# Mutating a helical minibinder against a DUF6471 protein

A valine sits among aspartates on one helix of the target, a small nonpolar spot in acidic surroundings. The target is a DUF6471 domain-containing protein from Burkholderiaceae, possibly a single domain of it. All structures and binding outcomes here come from computation, and none has been measured.

Target sequence: MEASTPWTRLATRVLRVALARKDLTYARLAVALVDLGYTETERSLILKVTRGTAKLELLLQVIDISSARPPAVWSAAMRSQGDWGQRAAAVLSAELARQPWVTSDELIQRLRRFGNNISERALMAHISDGSLSLAVALQCLTALGSTSLDQYIDADDLVDAALASASEIRSP

Starting binder: SLLEEAIIEAAVRAFEAMGADFMTVLYIGEVIGDALEEELEERGVENAEEIIERFERIMRETLRRFLRRYFRRQRRRERRRR

Folding the sequences together gives this model.
């Protein structure tokens, strides 16, 4: 069984906060997503959010559907042309561009400190096509020192996740 | 103890003054924790697990304070760029 991690729990919390701030229910979210051509149900959304397995793309859709103001770094990317996967890729690109000295190899090493052993190839593929899970996106943004998540989670929650992840790798 | 907390806070603030970012301080904390665990084991310290748990708790609290300062500085920089 895939166990909950500190990062999947943070992903759940971020999405719940984004929904609650605008009183957007799962039923209304499902309707809005179907109207945009996505295959979603209220039940599927509840499960994705509860399990912490939703993609970054879903957070962006919630922000847009609810007419919330996006993080400043994400604004241009979210208004860009393309589907929501392409906009998610643009969001990640905008975040990476703020730290141009962080190479993909350096980013991978930082993610390993959070207990994530994703290959460099897999990470870069998910970033480029916008298919990155929100949990891994949180790790990336934390590793980059991004403040874009201030509206959704406290710095304490990021530190707790990072320290808990590092503790889980340490041998007894 | 208050002394342990002060020492660890001072160390983190020293790294901060040297320009260390959050990931660097997290890495240093991990290295020190590993070295502490190894040293306590070699010396046969009976309360080693208690000492390690206390170190990790104090380090976690110290990193929270560092991260809050770090994010405040980042927000100030972003406002100036606008």

The binder has 82 residues, so every residue numbered above 82 belongs to the target. Each step mutates the parent sequence, meaning the best design so far, and is compared with it.

## Step 1: p.Glu37Tyr

Tyrosine replaces Glu37 in helix 2 of the starting binder, which has no reliable placement on the target. Computed binding stays about the same. The variant cannot be placed reliably either, and the mutation is dropped.

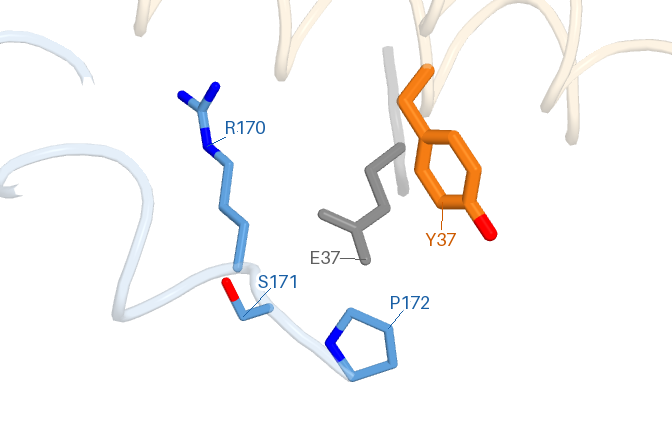
Binder mutation p.Glu37Tyr, with the old side chain in gray, the new one in orange, and target Arg170, Ser171 and Pro172 in blue. Here and below, any dashes link polar atoms that lie close in one sampled model; only those that persist from model to model count as bonds in the text.

## Step 2: p.Tyr27Pro + p.Phe71Leu + p.Glu78Asp

Tyr27 lies in binder helix 2, and Phe71 and Glu78 in helix 3, all without defined contacts. The modelled interaction gets stronger, and all three mutations enter the parent sequence. Leu71 rests on target Ala155, Asp78 hydrogen-bonds to Thr147, and Pro27 has no consistent partner. The helix 3 contacts may help settle the binder, but no single mutation can take the credit.

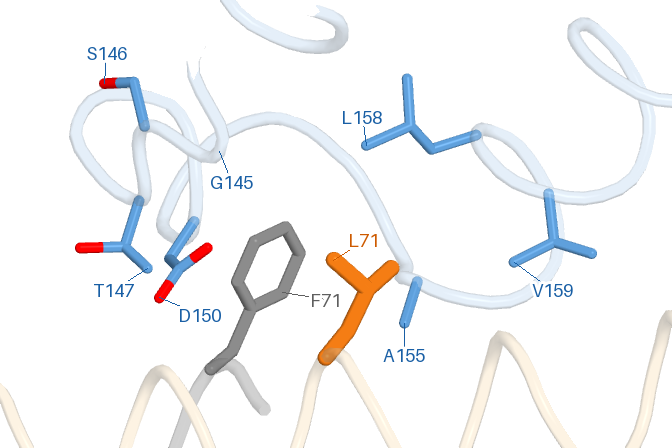
Mutation p.Phe71Leu with target residues including Thr147, Ala155 and Leu158.

## Step 3: p.Met23Ser + p.Arg60Ile

Met23 in helix 2 lies against target Arg110, Arg113, Phe114 and Ala143, with a backbone hydrogen bond to Arg113. Arg60 in helix 3 touches Leu163. Computed binding goes down sharply, and the pair is discarded. The binder loses its defined placement, possibly because serine cannot fill methionine's space, though the loss of Arg60 may also matter.

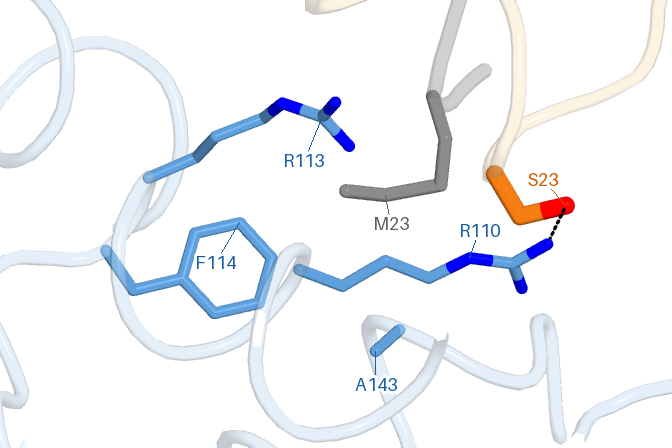
Mutation p.Met23Ser with target Arg110, Arg113, Phe114 and Ala143.

## Step 4: p.Arg64Tyr

Arg64 in helix 3 forms a salt bridge with target Asp160. Tyrosine here is predicted to stabilize the complex greatly, and it is kept. It packs against Asp156, Val159 and Asp160 and hydrogen-bonds to Asp160. The likely advantage is a ring that covers the valine while carrying a hydroxyl suited to the neighboring acid. Elsewhere, binder Phe22 and Leu63 reach Val159 and Asp21 pairs with Arg110, while Leu67 loses its packing on Leu163, and Arg68 on Asp156.

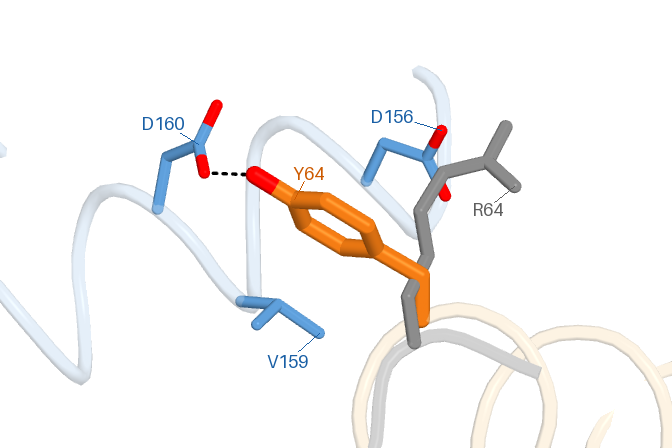
Mutation p.Arg64Tyr with target Asp156, Val159 and Asp160, the old binder superimposed on the new pose.

## Step 5: p.Leu63Lys + p.Leu67Ala + p.Leu71Met

Along helix 3, Leu63 touches target Val159 and Leu163, Leu67 covers Ala155, Leu158 and Val159, and Leu71 meets Thr147. The modelled interaction gets much weaker, so the leucines stay. No dependable binding arrangement remains. Adding charge and removing bulk probably both suit this nonpolar surface poorly, but their effects are not separated.

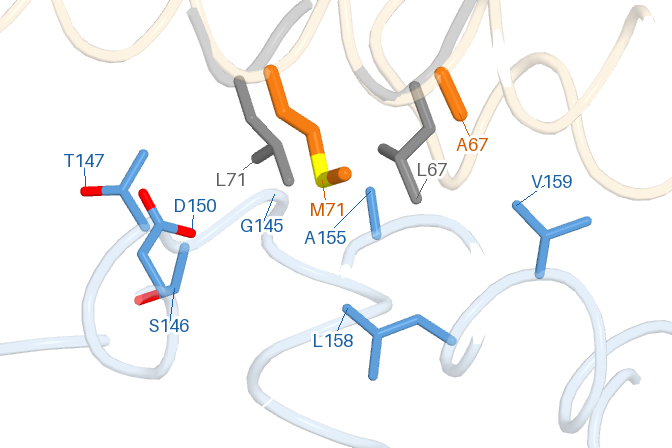
Mutations p.Leu71Met + p.Leu67Ala, superimposed on the earlier pose, with target Thr147, Ala155, Leu158 and Val159.

## Step 6: p.Leu67Phe

Leu67, over target Ala155, Leu158 and Val159, becomes phenylalanine. Computed binding goes up, and this variant becomes the parent sequence. The ring has the same partners, and binder Tyr70 now reaches Gly145. A larger, flatter side chain presumably covers the patch more fully.

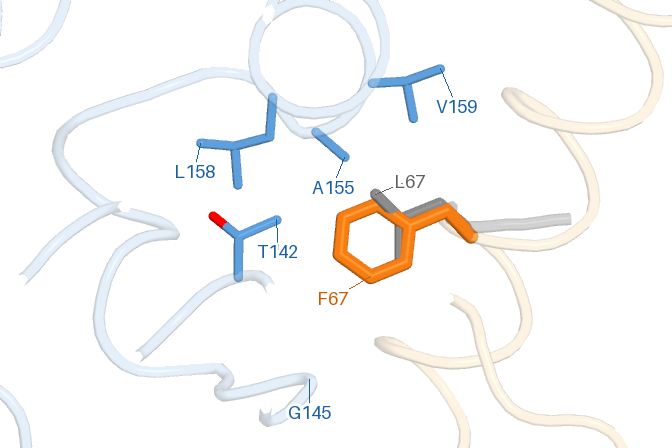
Mutation p.Leu67Phe with target Thr142, Gly145, Ala155, Leu158 and Val159.

## Step 7: p.Pro27Gly + p.Glu30Leu

In helix 2, Pro27 only grazes target Arg113, while Glu30 packs against Arg170 and forms a salt bridge with it. The pair of mutations is predicted to stabilize the complex and is carried forward. Gly27 still grazes Arg113, Leu30 lies on Ala166 and Arg170, and binder Leu26 loosens from Ala162 and Leu163. Nonpolar packing may outweigh the lost salt bridge, or removing proline may relieve the helix.

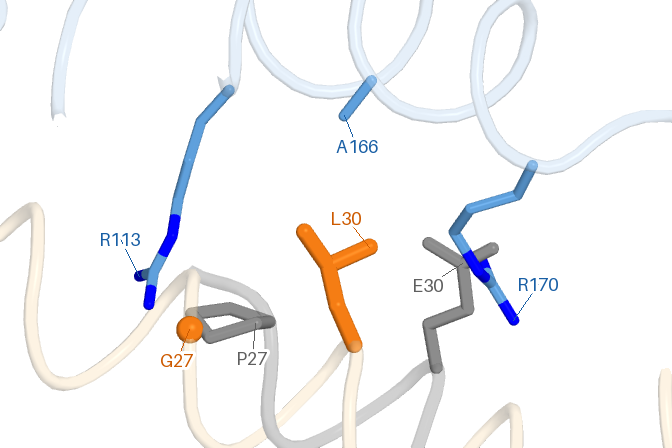
Mutations p.Pro27Gly + p.Glu30Leu with target Arg113, Ala166 and Arg170.

## Step 8: p.Tyr64Met + p.Tyr70Phe

Tyr64 spans target Asp156, Val159 and Asp160, and Tyr70, further along helix 3, rests on Gly145. Computed binding falls steeply, and both tyrosines are retained. Phe70 keeps its contact, whereas Met64 touches Asp156 and Val159 but loses the packing and hydrogen bond with Asp160. That points toward position 64 without proving it responsible.

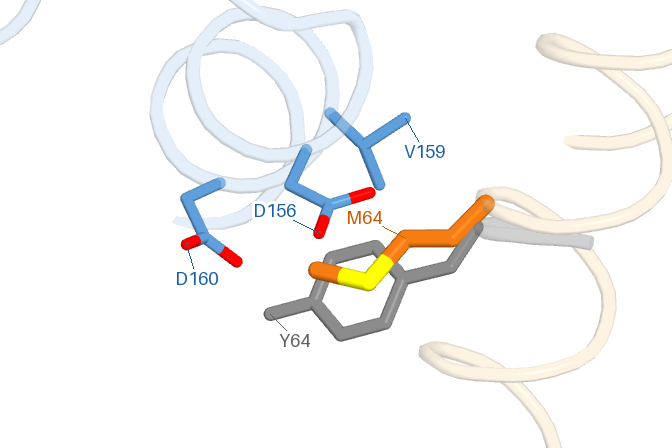
Mutation p.Tyr64Met with target Asp156, Val159 and Asp160.

## Step 9: p.Leu30Asp + p.Arg68Asn + p.Arg75Pro

Leu30 contacts target Ala166 and Arg170, while Arg68 and Arg75 in helix 3 form salt bridges with Asp156 and Asp150, respectively. The set is predicted to destabilize the complex severely and is rejected. The binder shifts: Asp30 pairs with Arg113, Asn68 hydrogen-bonds to Asp156, and Pro75 brushes Arg98. Binder Met23, Tyr70 and Asp78 also lose interactions. Lost packing, lost charge pairing and a proline within a helix could each contribute.

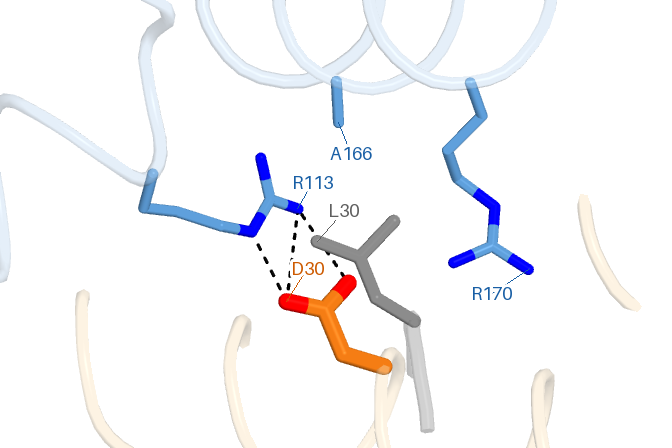
Mutation p.Leu30Asp with target Arg113, Ala166 and Arg170.

## Step 10: p.Leu71Arg

Arginine replaces Leu71, which sits against target Thr147. The modelled interaction gets weaker, and leucine stays. Arg71 touches Gly145 and Thr147, hydrogen-bonds to the Ser146 backbone and pairs with Asp150, while binder Leu26 gains Leu163. However, packing is lost between Phe22 and Thr142, Tyr70 and Gly145, and Arg75 and Asp150. The new polar contacts apparently fail to repay that disturbance.

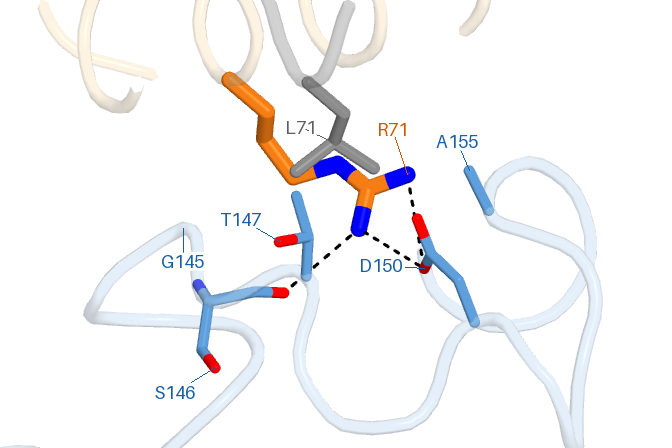
Mutation p.Leu71Arg with target Gly145, Ser146, Thr147 and Asp150.

## Step 11: p.Phe22Ile

Phe22 in helix 2 fits against target Thr142, Val159 and Ala162. With isoleucine, computed binding goes down by a large margin, and the parent sequence stands. Ile22 scarcely reaches Thr142, suggesting that nonpolar character is insufficient without the ring's length and shape.

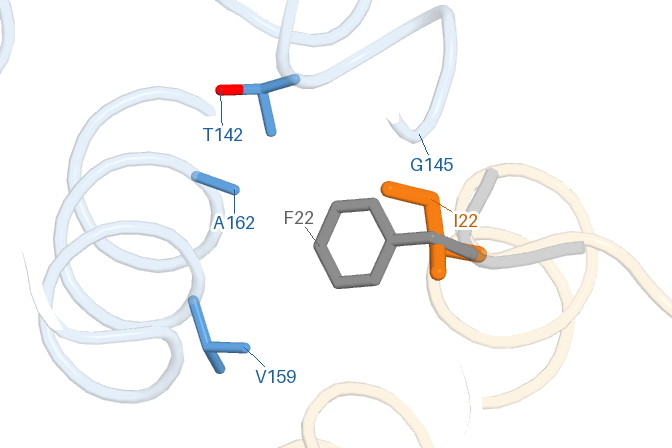
Mutation p.Phe22Ile with target Thr142, Gly145, Val159 and Ala162.

## Step 12: p.Phe67Leu + p.Leu71Ala + p.Arg75Ser

Phe67 covers target Ala155, Leu158 and Val159; Leu71 and Arg75 touch Thr147, and Arg75 pairs with Asp150. These mutations are predicted to destabilize the complex and are not kept. Leu67 loses Leu158 but adds Gly145 and Thr147, Ala71 retains Thr147, and Ser75 has no lasting contact. Binder Met23 and Asp78 lose hydrogen bonds, although Tyr70 gains one to Gln99. Reversing step 6 and removing a salt bridge are both plausible costs.

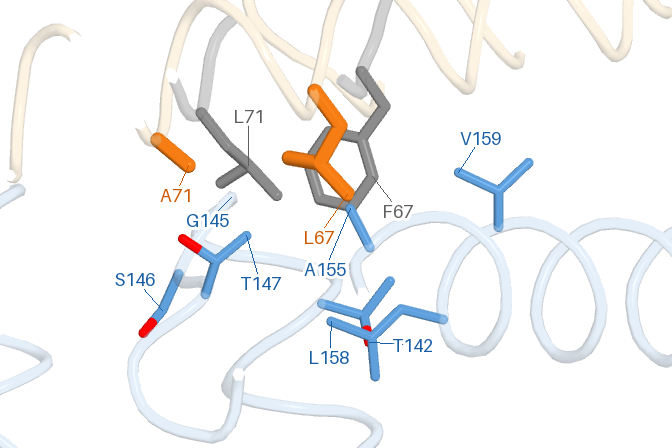
Mutations p.Phe67Leu + p.Leu71Ala with target Gly145, Thr147, Ala155, Leu158 and Val159.

## Step 13: p.Leu26Lys + p.Asp34Glu + p.Arg68Tyr

In helix 2, Leu26 lightly contacts target Phe114, Ala162 and Leu163, and Asp34 pairs with Arg170. Arg68 pairs with Asp156. The modelled interaction becomes far weaker, and the variant is set aside. Its placement is uncertain, so contacts cannot explain the loss, though lysine beside a nonpolar patch is a reasonable suspect.

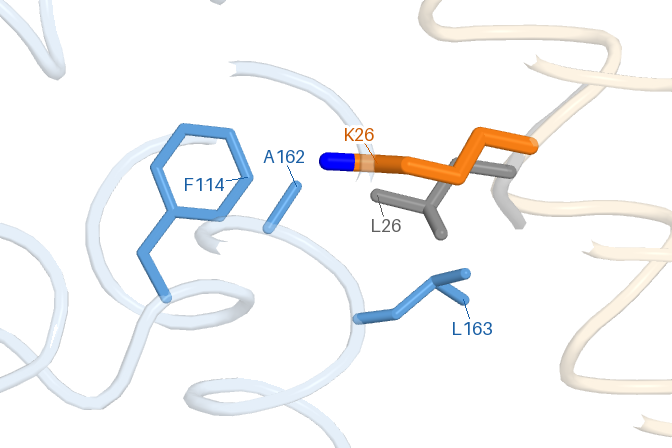
Mutation p.Leu26Lys, superimposed on the earlier pose, with target Phe114, Ala162 and Leu163.

## Step 14: p.Phe67Ala

Alanine replaces the ring that lies on target Ala155, Leu158 and Val159. Computed binding drops sharply, so Phe67 remains. Ala67 only skims Ala155 and Val159, while binder Leu71 gains Ala155 and Tyr70 leaves Gly145. A methyl group appears much too small for this patch.

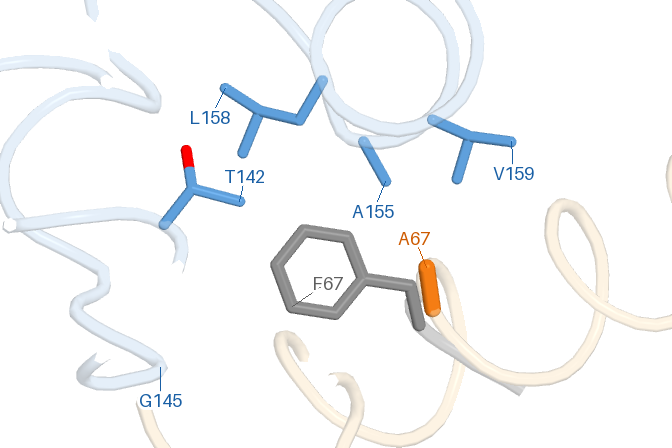
Mutation p.Phe67Ala with target Gly145, Ala155, Leu158 and Val159.

## Step 15: p.Leu26Pro

Leu26, at the fringe of target Phe114, Ala162 and Leu163, becomes proline. This is predicted to destabilize the complex greatly, and leucine is retained. The binder no longer adopts a reliable pose. Proline lacks the amide hydrogen that a helix needs, so it may distort the segment carrying Phe22 and Met23.

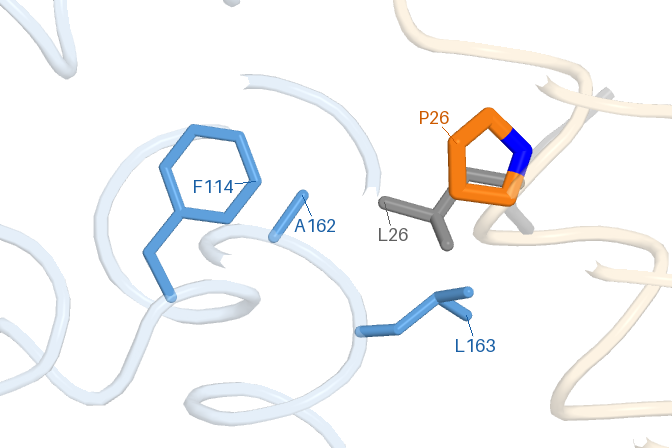
Mutation p.Leu26Pro, superimposed on the earlier pose, with target Phe114, Ala162 and Leu163.

## Step 16: p.Phe22Tyr + p.Asp34Glu + p.Arg60Ile

Phe22 contacts target Thr142, Val159 and Ala162, Asp34 pairs with Arg170, and Arg60 pairs with Asp160 while touching Leu163. The modelled interaction weakens greatly, leaving the parent sequence unchanged. No trustworthy placement emerges. Burying a hydroxyl at position 22 may be costly, but the other two mutations also appear in steps 3 and 13, so the cause stays open.

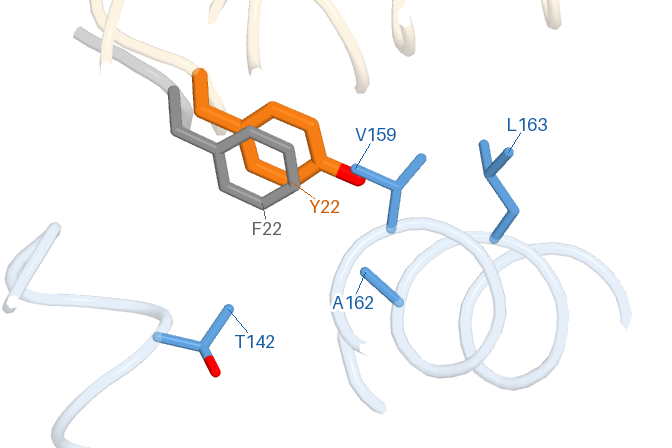
Mutation p.Phe22Tyr with target Thr142, Val159, Ala162 and Leu163.

## Step 17: p.Tyr64Ile

Tyr64 lies across target Asp156, Val159 and Asp160, hydrogen-bonding to the last. Computed binding goes down with isoleucine, which is dropped. Like methionine, it keeps Asp156 and Val159 but misses Asp160; binder Arg75 also loses packing on Asp150. Since arginine here engaged only Asp160, tyrosine's advantage probably lies in serving both the valine and the acid.

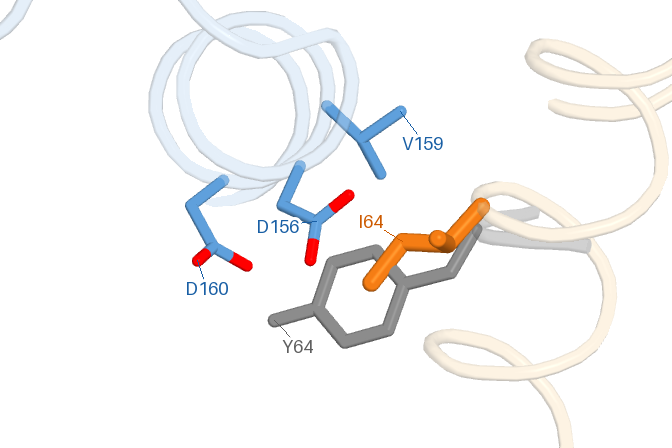
Mutation p.Tyr64Ile with target Asp156, Val159 and Asp160.

## Step 18: p.Leu30Phe + p.Phe67Trp

Leu30 rests on target Ala166 and Arg170, and Phe67 on Ala155, Leu158 and Val159. Enlarging both is predicted to destabilize the complex, and neither mutation is kept. Phe30 adds Leu163 and a backbone hydrogen bond to Arg170, and Trp67 adds Gly145. However, binder Arg75 loses packing on Asp150, Asp78 loses its hydrogen bond to Thr147, and binder Arg82 comes near a like charge. The extra bulk may unsettle the end of helix 3.

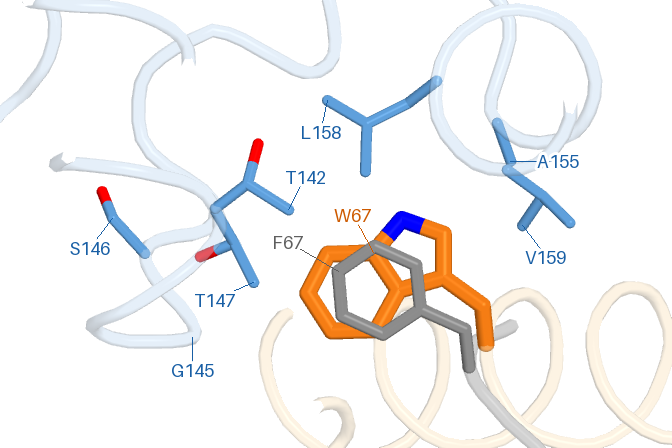
Mutation p.Phe67Trp with target Gly145, Thr147, Ala155, Leu158 and Val159.

## The resulting design: p.Tyr27Gly + p.Glu30Leu + p.Arg64Tyr + p.Leu67Phe + p.Phe71Leu + p.Glu78Asp

The best design overall is the parent sequence from step 7. Its computed binding is far stronger than that of the starting binder, and its interface is predicted with confidence.

Final binder: SLLEEAIIEAAVRAFEAMGADFMTVLGIGLVIGDALEEELEERGVENAEEIIERFERIMRETLYRFFRRYLRRQRRRDRRRR

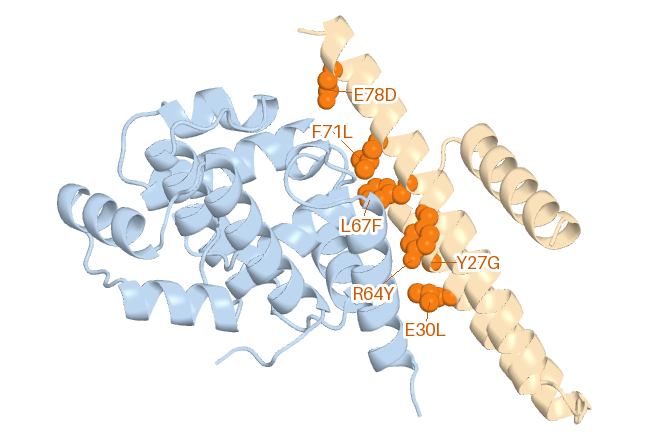
The final complex, with the target in pale blue, the binder in pale orange and side chains that differ from the start as orange spheres.

The predictions favor aromatic side chains gathered around target Val159: phenylalanine at binder positions 22 and 67, and tyrosine at 64, where it also hydrogen-bonds to Asp160. Single mutations support each choice. Met23 against target Phe114 and leucines at 30, 63 and 71 extend the packing, although their support comes mostly from combined mutations.

Around this core, the favored model pairs opposite charges. Binder Arg60, Arg68 and Arg75 meet target Asp160, Asp156 and Asp150, while binder Asp21, Asp34 and Asp78 meet target Arg110, Arg170 and Arg98. None of these pairs is tested alone.

The predictions disfavor smaller, nonaromatic side chains at binder positions 22, 64 and 67, proline at 26 and arginine at 71. Less certainly, they argue against lysine at 26 or 63, and against enlarging 30 and 67 together. Added contacts are not enough to raise computed binding when they come at the expense of the existing fit.